A glutamate lends its negative charge to a site rich in leucine and methionine on the target, alkylmercury lyase from a Nitrospirota bacterium. Every structure and binding effect described here is a computed prediction rather than a laboratory measurement.

The target reads: MITRRELVRNENLMQQTQIVLLNQLADMIAGLLPALSDNERRVSLKLYRLLAHGSPVAAEQIAQTLNIPLAIVKNILDGWPGVYYNNEGLITGYWGLSISKAGHRFEVDGVELSTWCAWDTLFIPAIIGKTAHVETTCPVTKETISLTVWPDGIRSVAPPDIHVSFVTPDAGKFNEDIINNFCHLVYFFSSKEAASQWASEHEGTFTLTLDEAFELGGRKNEMQYKNILGA

The starting design, a helical minibinder of 84 residues, reads: NEERRREFEAKLLRLEIIVAQIMRGNAPEYRGTEALDAFLAEMRDLLEDFGEFIDENPDNPKAPEERKRYDILLEVYEALLRAR

Backbone model:
């Protein structure tokens, strides 16, 4: 028979294990991204914030706004994976955010955007300093999933027990093709049961609750941007 | 040894993911006695090796974090043994 003290200890141990897991996941994911210099962090933040307006972004806009020489900005952008361009050489997507209307619906200040995967919707609002309205579909139940993501929290969650799929990190695969090895396996699920069913069919995946996935995104942002998000 | 640290980090993370799934009841593949016993043996061996690595590298700036990580995983290991 399990005593009250054993139940509390087991709950505390589960919570401690979860904290360690989220820290280690965030550290691994941040470590797979290039370390960002001060200028690279400023360019990264500005790029996200300009894309959030819904128009393609020119490197010239970034250079002028930040007062950084254009050649340096172009060299930074050319060195980054996950930057996508249209036929005119303007940026249309950057690390999970896209101005297209495909993927996960991500609405900011009345502008219709999209994200590459479910997790992007949880960490990008803090980067852009704006609230986002998210709508997508559970791949198992086909139910509509909706939530409002603030820089510091989640509101208006429907249905109430959303879970998020993730891929166990494998640095070799991430370095070769991060989008295919991570992003296209990260979904929202309308319930724990739907997430568990999906994960049982996709080896190398695991699931987190919505709150855990949001916390993971916050930890990744802190490691990636340090303290300049408020600037 | 930088290469050895990277190997521990990868193995520990995989182990922590599996443990979290087991503790949530999301790992049916570990409900069988044989599969759980094999996992616990792997976990024990890794923790022994990691503990030695920590002790051999007292000047590592991450040693306090590593010891906390070790202590939590050891307590989980013992809890899973009791529940087996």
């Amino acid at each position: 028979m399990i005593t009250r003290r054993e139940l509390v200890r087991n709950e505390n141990l589960m919570q401690q294990t979860q904290i360690v897991l989220l820290n280690q996941l965030a550290d691994m994911i941040a470590g797979l991204l290039p370390a960002l210099s001060d200028n690279e962090r400023r360019v990264s933040l500005k790029l996200y914030r300009l894309l959030a307006h819904g128009s393609p972004v020119a490197a010239e806009q970034i250079a002028q706004t930040l007062n950084i020489p254009l050649a340096i900005v172009k060299n930074i952008l050319d060195g980054w994976p996950g930057v996508y361009y249209n036929n005119e050489g303007l940026i249309t997507g950057y690390w999970g955010l896209s101005i297209s209307k495909a993927g996960h619906r991500f609405e900011v200040d009345g502008v219709e955007l999209s994200t590459w995967c479910a997790w992007d919707t949880l960490f990008i609002p803090a980067i852009i300093g704006k609230t986002a309205h998210v709508e997508t579909t559970c791949p198992v139940t086909k139910e509509t999933i909706s939530l409002t993501v603030w820089p510091d929290g989640i509101r208006s969650v429907a249905p109430p027990d959303i879970h998020v799929s993730f891929v166990t990190p494998d640095a070799g695969k991430f370095n070769e093709d991060i989008i295919n090895n991570f992003c296209h396996l990260v979904y929202f699920f309308s319930s724990k049961e739907a997430a568990s069913q999906w994960a049982s069919e996709h080896e190398g995946t695991f699931t987190l609750t919505l709150d855990e996935a949001f916390e993971l995104g916050g930890r990744k942002n802190e490691m990636q941007y340090k303290n300049i998000l408020g600037a | 040894n930088e290469e050895r640290r990277r190997e521990f980090e990868a193995k520990l993370l995989r182990l922590e993911i599996i443990v979290a799934q087991i503790m949530r009841g999301n790992a049916p593949e570990y409900r069988g006695t044989e599969a759980l016993d094999a996992f616990l043996a792997e976990m024990r061996d890794l923790l022994e090796d990691f503990g030695e690595f920590i002790d051999e590298n007292p000047d590592n700036p991450k040693a306090p974090e590593e010891r906390k990580r070790y202590d939590i995983l050891l307590e989980v290991y013992e809890a899973l043994l009791r529940a087996r």

That glutamate is the target's E212, which starts out paired with the binder's R24. The binder's first and third helices lie against a target helix that includes residues M14 to L32. Each round mutates the parent sequence, meaning the best design so far.

Is the E16->L variant predicted to gain or lose affinity compared with the parent sequence? It gains affinity. In the binder's first helix, glutamate only grazes the target's V20, L21 and Q24, whereas leucine settles against them. An uncharged, oily side chain probably suits this largely nonpolar patch better. The mutation is carried forward.

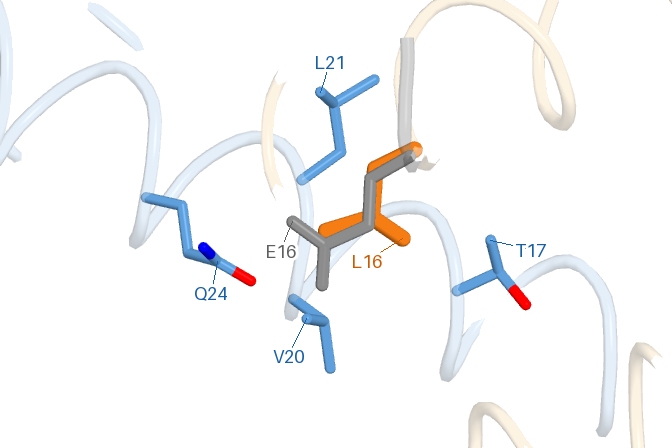
E16->L is shown beside target V20, L21 and Q24, with the old side chain gray, the new one orange and target residues blue. Here and below, any dashes link polar atoms that lie close in one sampled model; only those that persist from model to model count as bonds in the text.

Is the A10->D variant predicted to bind worse than the parent sequence? No, it is about equivalent. Alanine in the first helix rests on the target's loop residue A171, while aspartate gives that up and merely brushes target M28. The position seems peripheral, and the parent stays.

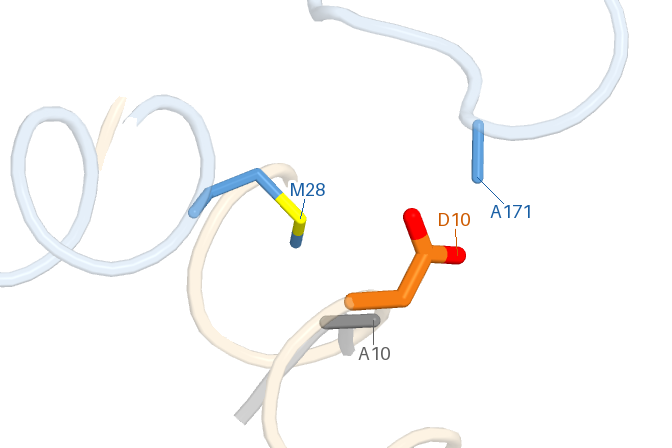
A10->D is shown with target M28 and A171.

What would you expect I72->T with A83->Y to do to binding strength? The prediction is that they weaken it. In the third helix, position 72 moves from target Q16 to V20, and position 83 from target T3 to N10 and M14. The binder repositions, and its A10, L13 and E75 each lose a contact. Those losses may outweigh the gains, but neither mutation can be blamed alone.

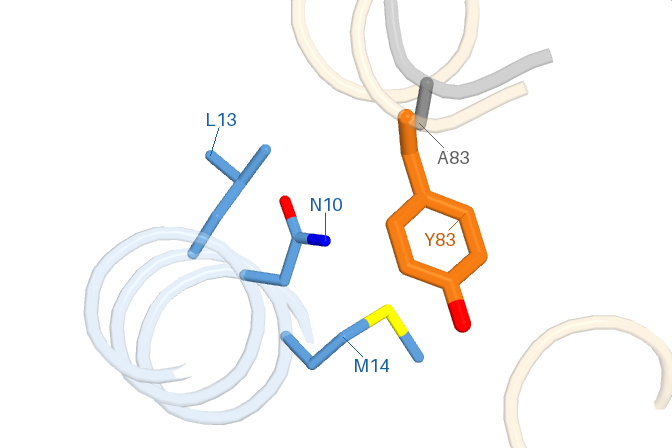
A83->Y is shown near target N10, L13 and M14, with the old binder overlaid on the new pose.

Do L16->M, R24->N and A83->K together improve predicted affinity? No, it drops sharply. Methionine keeps target V20 and L21 but trades Q24 for T17. At position 24, a salt bridge to target E212 and a hydrogen bond to the T207 backbone give way to a backbone hydrogen bond with K192. Lysine loses alanine's contact with target T3. The cost cannot be divided among these changes.

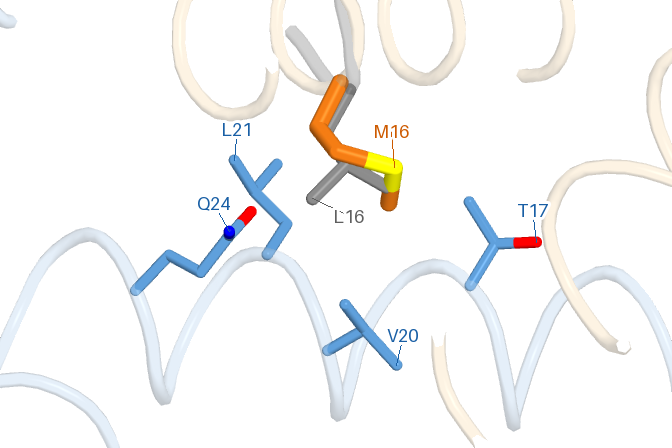
L16->M is shown with target T17, V20, L21 and Q24.

Should I prioritize the variant combining L13->I, L16->N and R24->K? No, predicted binding falls. Isoleucine keeps leucine's target partners, and lysine retains the E212 salt bridge while losing the T207 bond. Asparagine hydrogen-bonds to the target's Q24 and T17 backbone but leaves V20. Polar bonds may be poor compensation for leucine's nonpolar surface, though that mutation is not isolated.

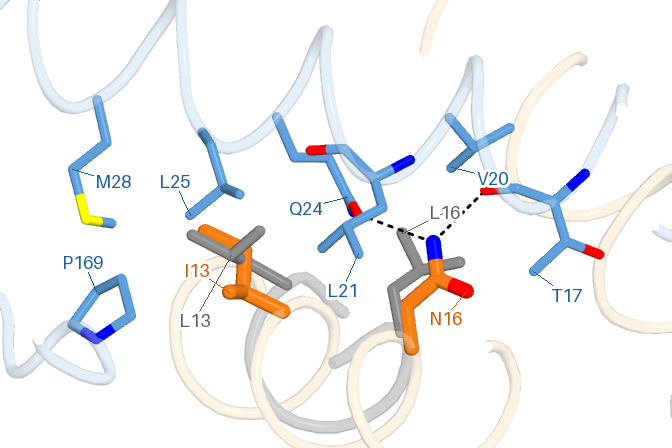
L13->I and L16->N are shown with target T17, V20, L21, Q24, L25, M28 and P169.

Good or bad for predicted binding: L16->F with I72->M? Very bad. Phenylalanine reaches target T17 but loses L21, and methionine adds target V20 to its Q16 contact. The binder's A10 and L13 also part from target loop residues A171 and P169. Both replacements are hydrophobic, so shape is a likelier problem than polarity.

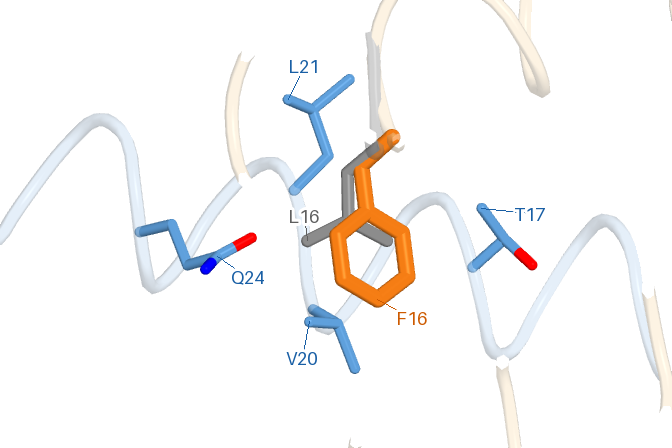
L16->F is shown with target T17, V20, L21 and Q24.

Does a variant with A20->Y, N26->R and I72->V gain or lose affinity in the model? It gains a great deal. Alanine in the first helix scarcely reaches target L21, but tyrosine nestles among Q18, L21, L22 and L208 and hydrogen-bonds to E212. In the following binder loop, arginine replaces a hydrogen bond to target S196 with a salt bridge to E212. Valine moves position 72 from target Q16 to V20 as the binder resettles. Tyrosine's ring and hydroxyl plausibly suit a nonpolar hollow with an acidic rim, but the credit is shared, and all three mutations enter the parent sequence.

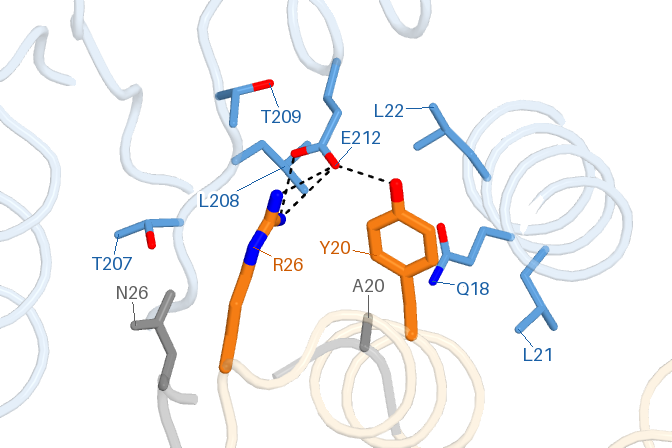
A20->Y and N26->R are shown with target Q18, L21, L22, L208 and E212.

Is the R26->K variant expected to be a worse binder than this new parent? Yes, far worse. Lysine keeps the positive charge, yet loses the salt bridge to target E212 and lies against K192 instead. Since this is the only mutation, charge alone appears insufficient. Arginine's longer reach and broad, hydrogen-bonding tip probably matter.

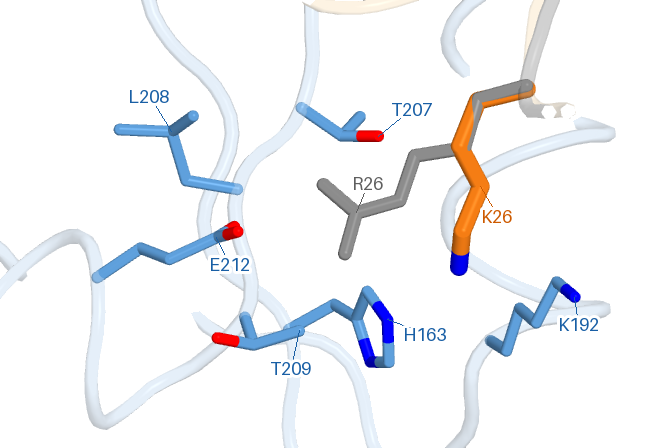
R26->K is shown with target K192, L208 and E212.

What would you expect E9->S, L13->A and I17->K to do to binding? They are predicted to weaken it greatly. Along the first helix, serine swaps contact with target M28 for a hydrogen bond to Q24. Alanine keeps target M28 but loses P169, and lysine keeps F206 but loses L25 and T168. The binder shifts, pulling its L12 and L16 off target M28. Together the mutations appear to thin out the hydrophobic interface.

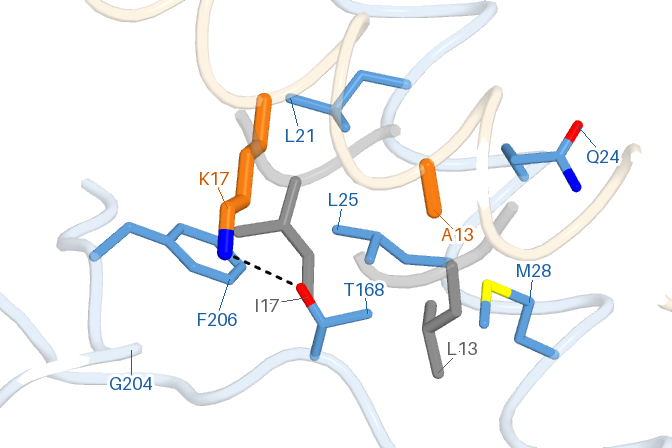
L13->A and I17->K are shown with target L25, M28, T168 and F206.

Could you tell me whether L13->I, I17->R and R69->L improve modelled affinity? No, it drops. Isoleucine trades target P169 for Q24, and arginine at 17 holds F206 but loses L25 and T168. In the third helix, leucine gives up R69's contacts with target Q24 and M28 and only skims V20. The binder moves again. As in the previous round, a charge at 17 may suit its nonpolar surroundings poorly, although it is not tested alone.

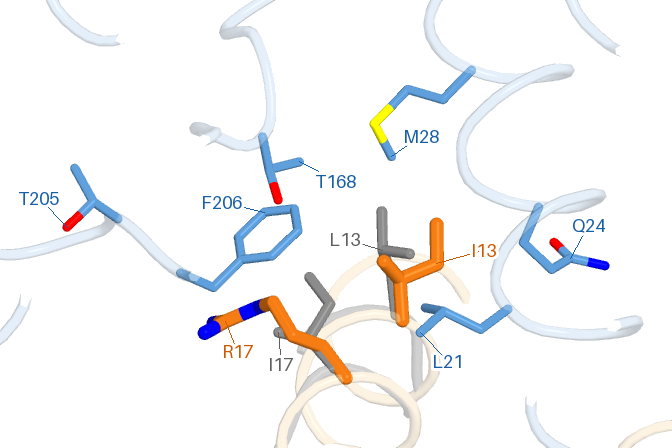
L13->I and I17->R are shown with target Q24, M28, T168 and F206, with the old binder overlaid on the new pose.

Should I prioritize R69->Y when choosing which binders to make? There is no particular reason to, as predicted binding is about unchanged. Tyrosine preserves the hydrogen bond to target Q24 and exchanges M28 for V20. The binder adjusts, gaining some contacts and losing others, so arginine seems replaceable here. The parent stays.

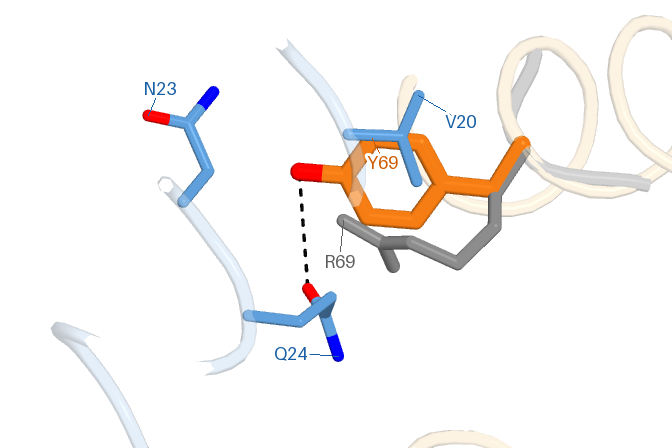
R69->Y is shown with target V20, N23 and Q24, with the old binder overlaid on the new pose.

Good or bad for computed binding: L13->W, Y20->L and R24->W? Bad, by a wide margin. Tryptophan at 13 spreads onto target L25, I29 and T168, but leucine at 20 retains only L21 of tyrosine's partners. Tryptophan at 24 lies against target E212 without a salt bridge, and the binder's Q21 loses its bond to the T207 backbone. Extra nonpolar contact apparently cannot offset an emptied hollow and lost polar bonds.

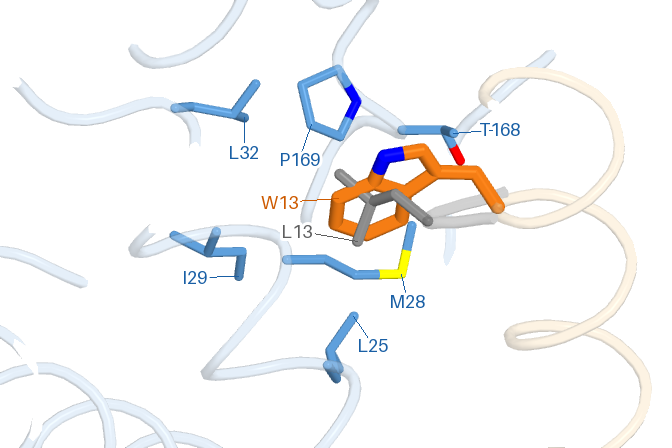
L13->W is shown with target L25, M28, I29, T168 and P169.

Do E9->Q, R24->N and A83->K together gain or lose predicted affinity? Neither; it is roughly conserved. Glutamine loosens contact with target M28, and lysine just reaches M14, where alanine had no stable partner. Asparagine only grazes target Q18 and E212, losing the salt bridge. That bridge therefore looks dispensable in this setting, perhaps because the binder's Y20 and R26 also engage E212. The parent is retained.

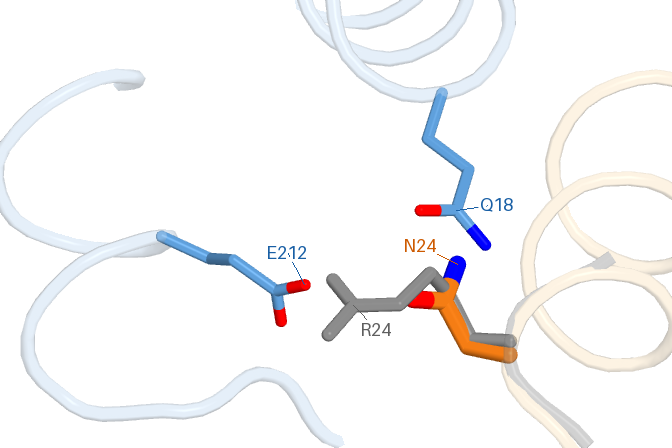
R24->N is shown with target Q18 and E212.

Is the variant with R69->A and L73->A predicted to bind worse than the parent sequence? No, it is better. These third-helix mutations give up arginine's hydrogen bond to target Q24, its contact with M28, and leucine's faint touch on L21. Elsewhere, binder Y20 gains target L25, binder M23 gains Q18, and binder K68 forms a salt bridge with D27. Smaller side chains may let the helices seat more favorably. Both mutations are carried forward.

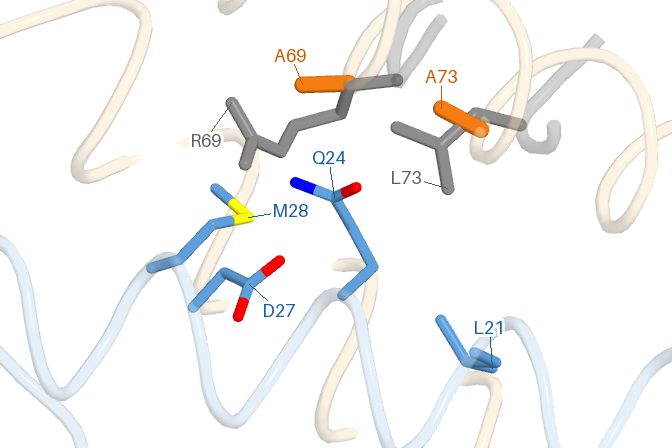
R69->A and L73->A are shown with target L21, Q24, D27 and M28.

What would you expect L12->F with R24->N to do to binding strength? The model has them weakening it greatly. Phenylalanine in the first helix hardly meets target M28, which leucine lay against, and asparagine again loses the E212 salt bridge. The earlier tolerance of R24->N casts suspicion on phenylalanine, but the parent and accompanying mutations differ, so the cause remains uncertain.

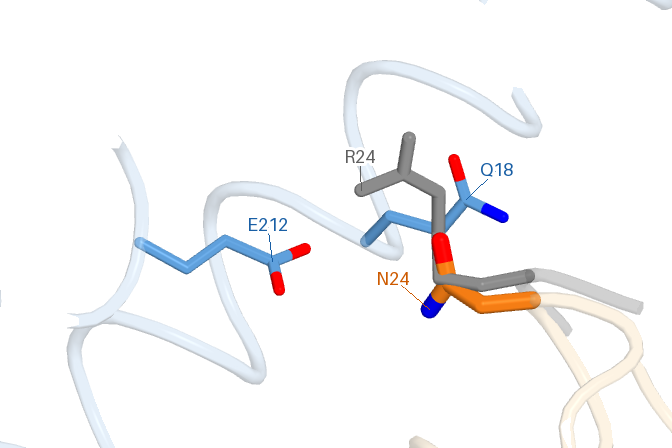
R24->N is shown beside target Q18 and E212.

The best design overall carries E16->L, A20->Y, N26->R, R69->A, I72->V and L73->A. It is predicted to bind far better than the starting design, with a confidently modelled interface.

Its sequence is: NEERRREFEAKLLRLLIIVYQIMRGRAPEYRGTEALDAFLAEMRDLLEDFGEFIDENPDNPKAPEERKAYDVALEVYEALLRAR

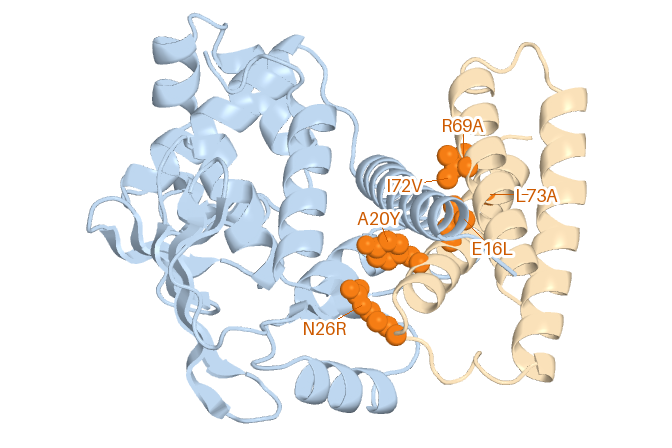
The whole final complex is shown with the target pale blue, the binder pale orange and side chains that differ from the start as orange spheres.

The predictions favor a hydrophobic first helix, with binder L12, L13, L16 and I17 covering the target's L21, L25, M28, P169 and F206. They favor tyrosine at 20, filling the hollow by target L22 and L208, and arginine at 26, with both engaging E212. Binder Q21 bonds to the target's T207 backbone, and R24 is prudent to keep, though its role is less clear. On the third helix, they favor alanines at 69 and 73, alongside valines at 72 and 76 that rest on the target helix.

The clearest thing to avoid is lysine at 26, followed by glutamate at 16. On the weaker evidence of combined mutations, the predictions also discourage other replacements for L16, a positive charge at 17, leucine at 20 and bulky aromatics at 12 or 13.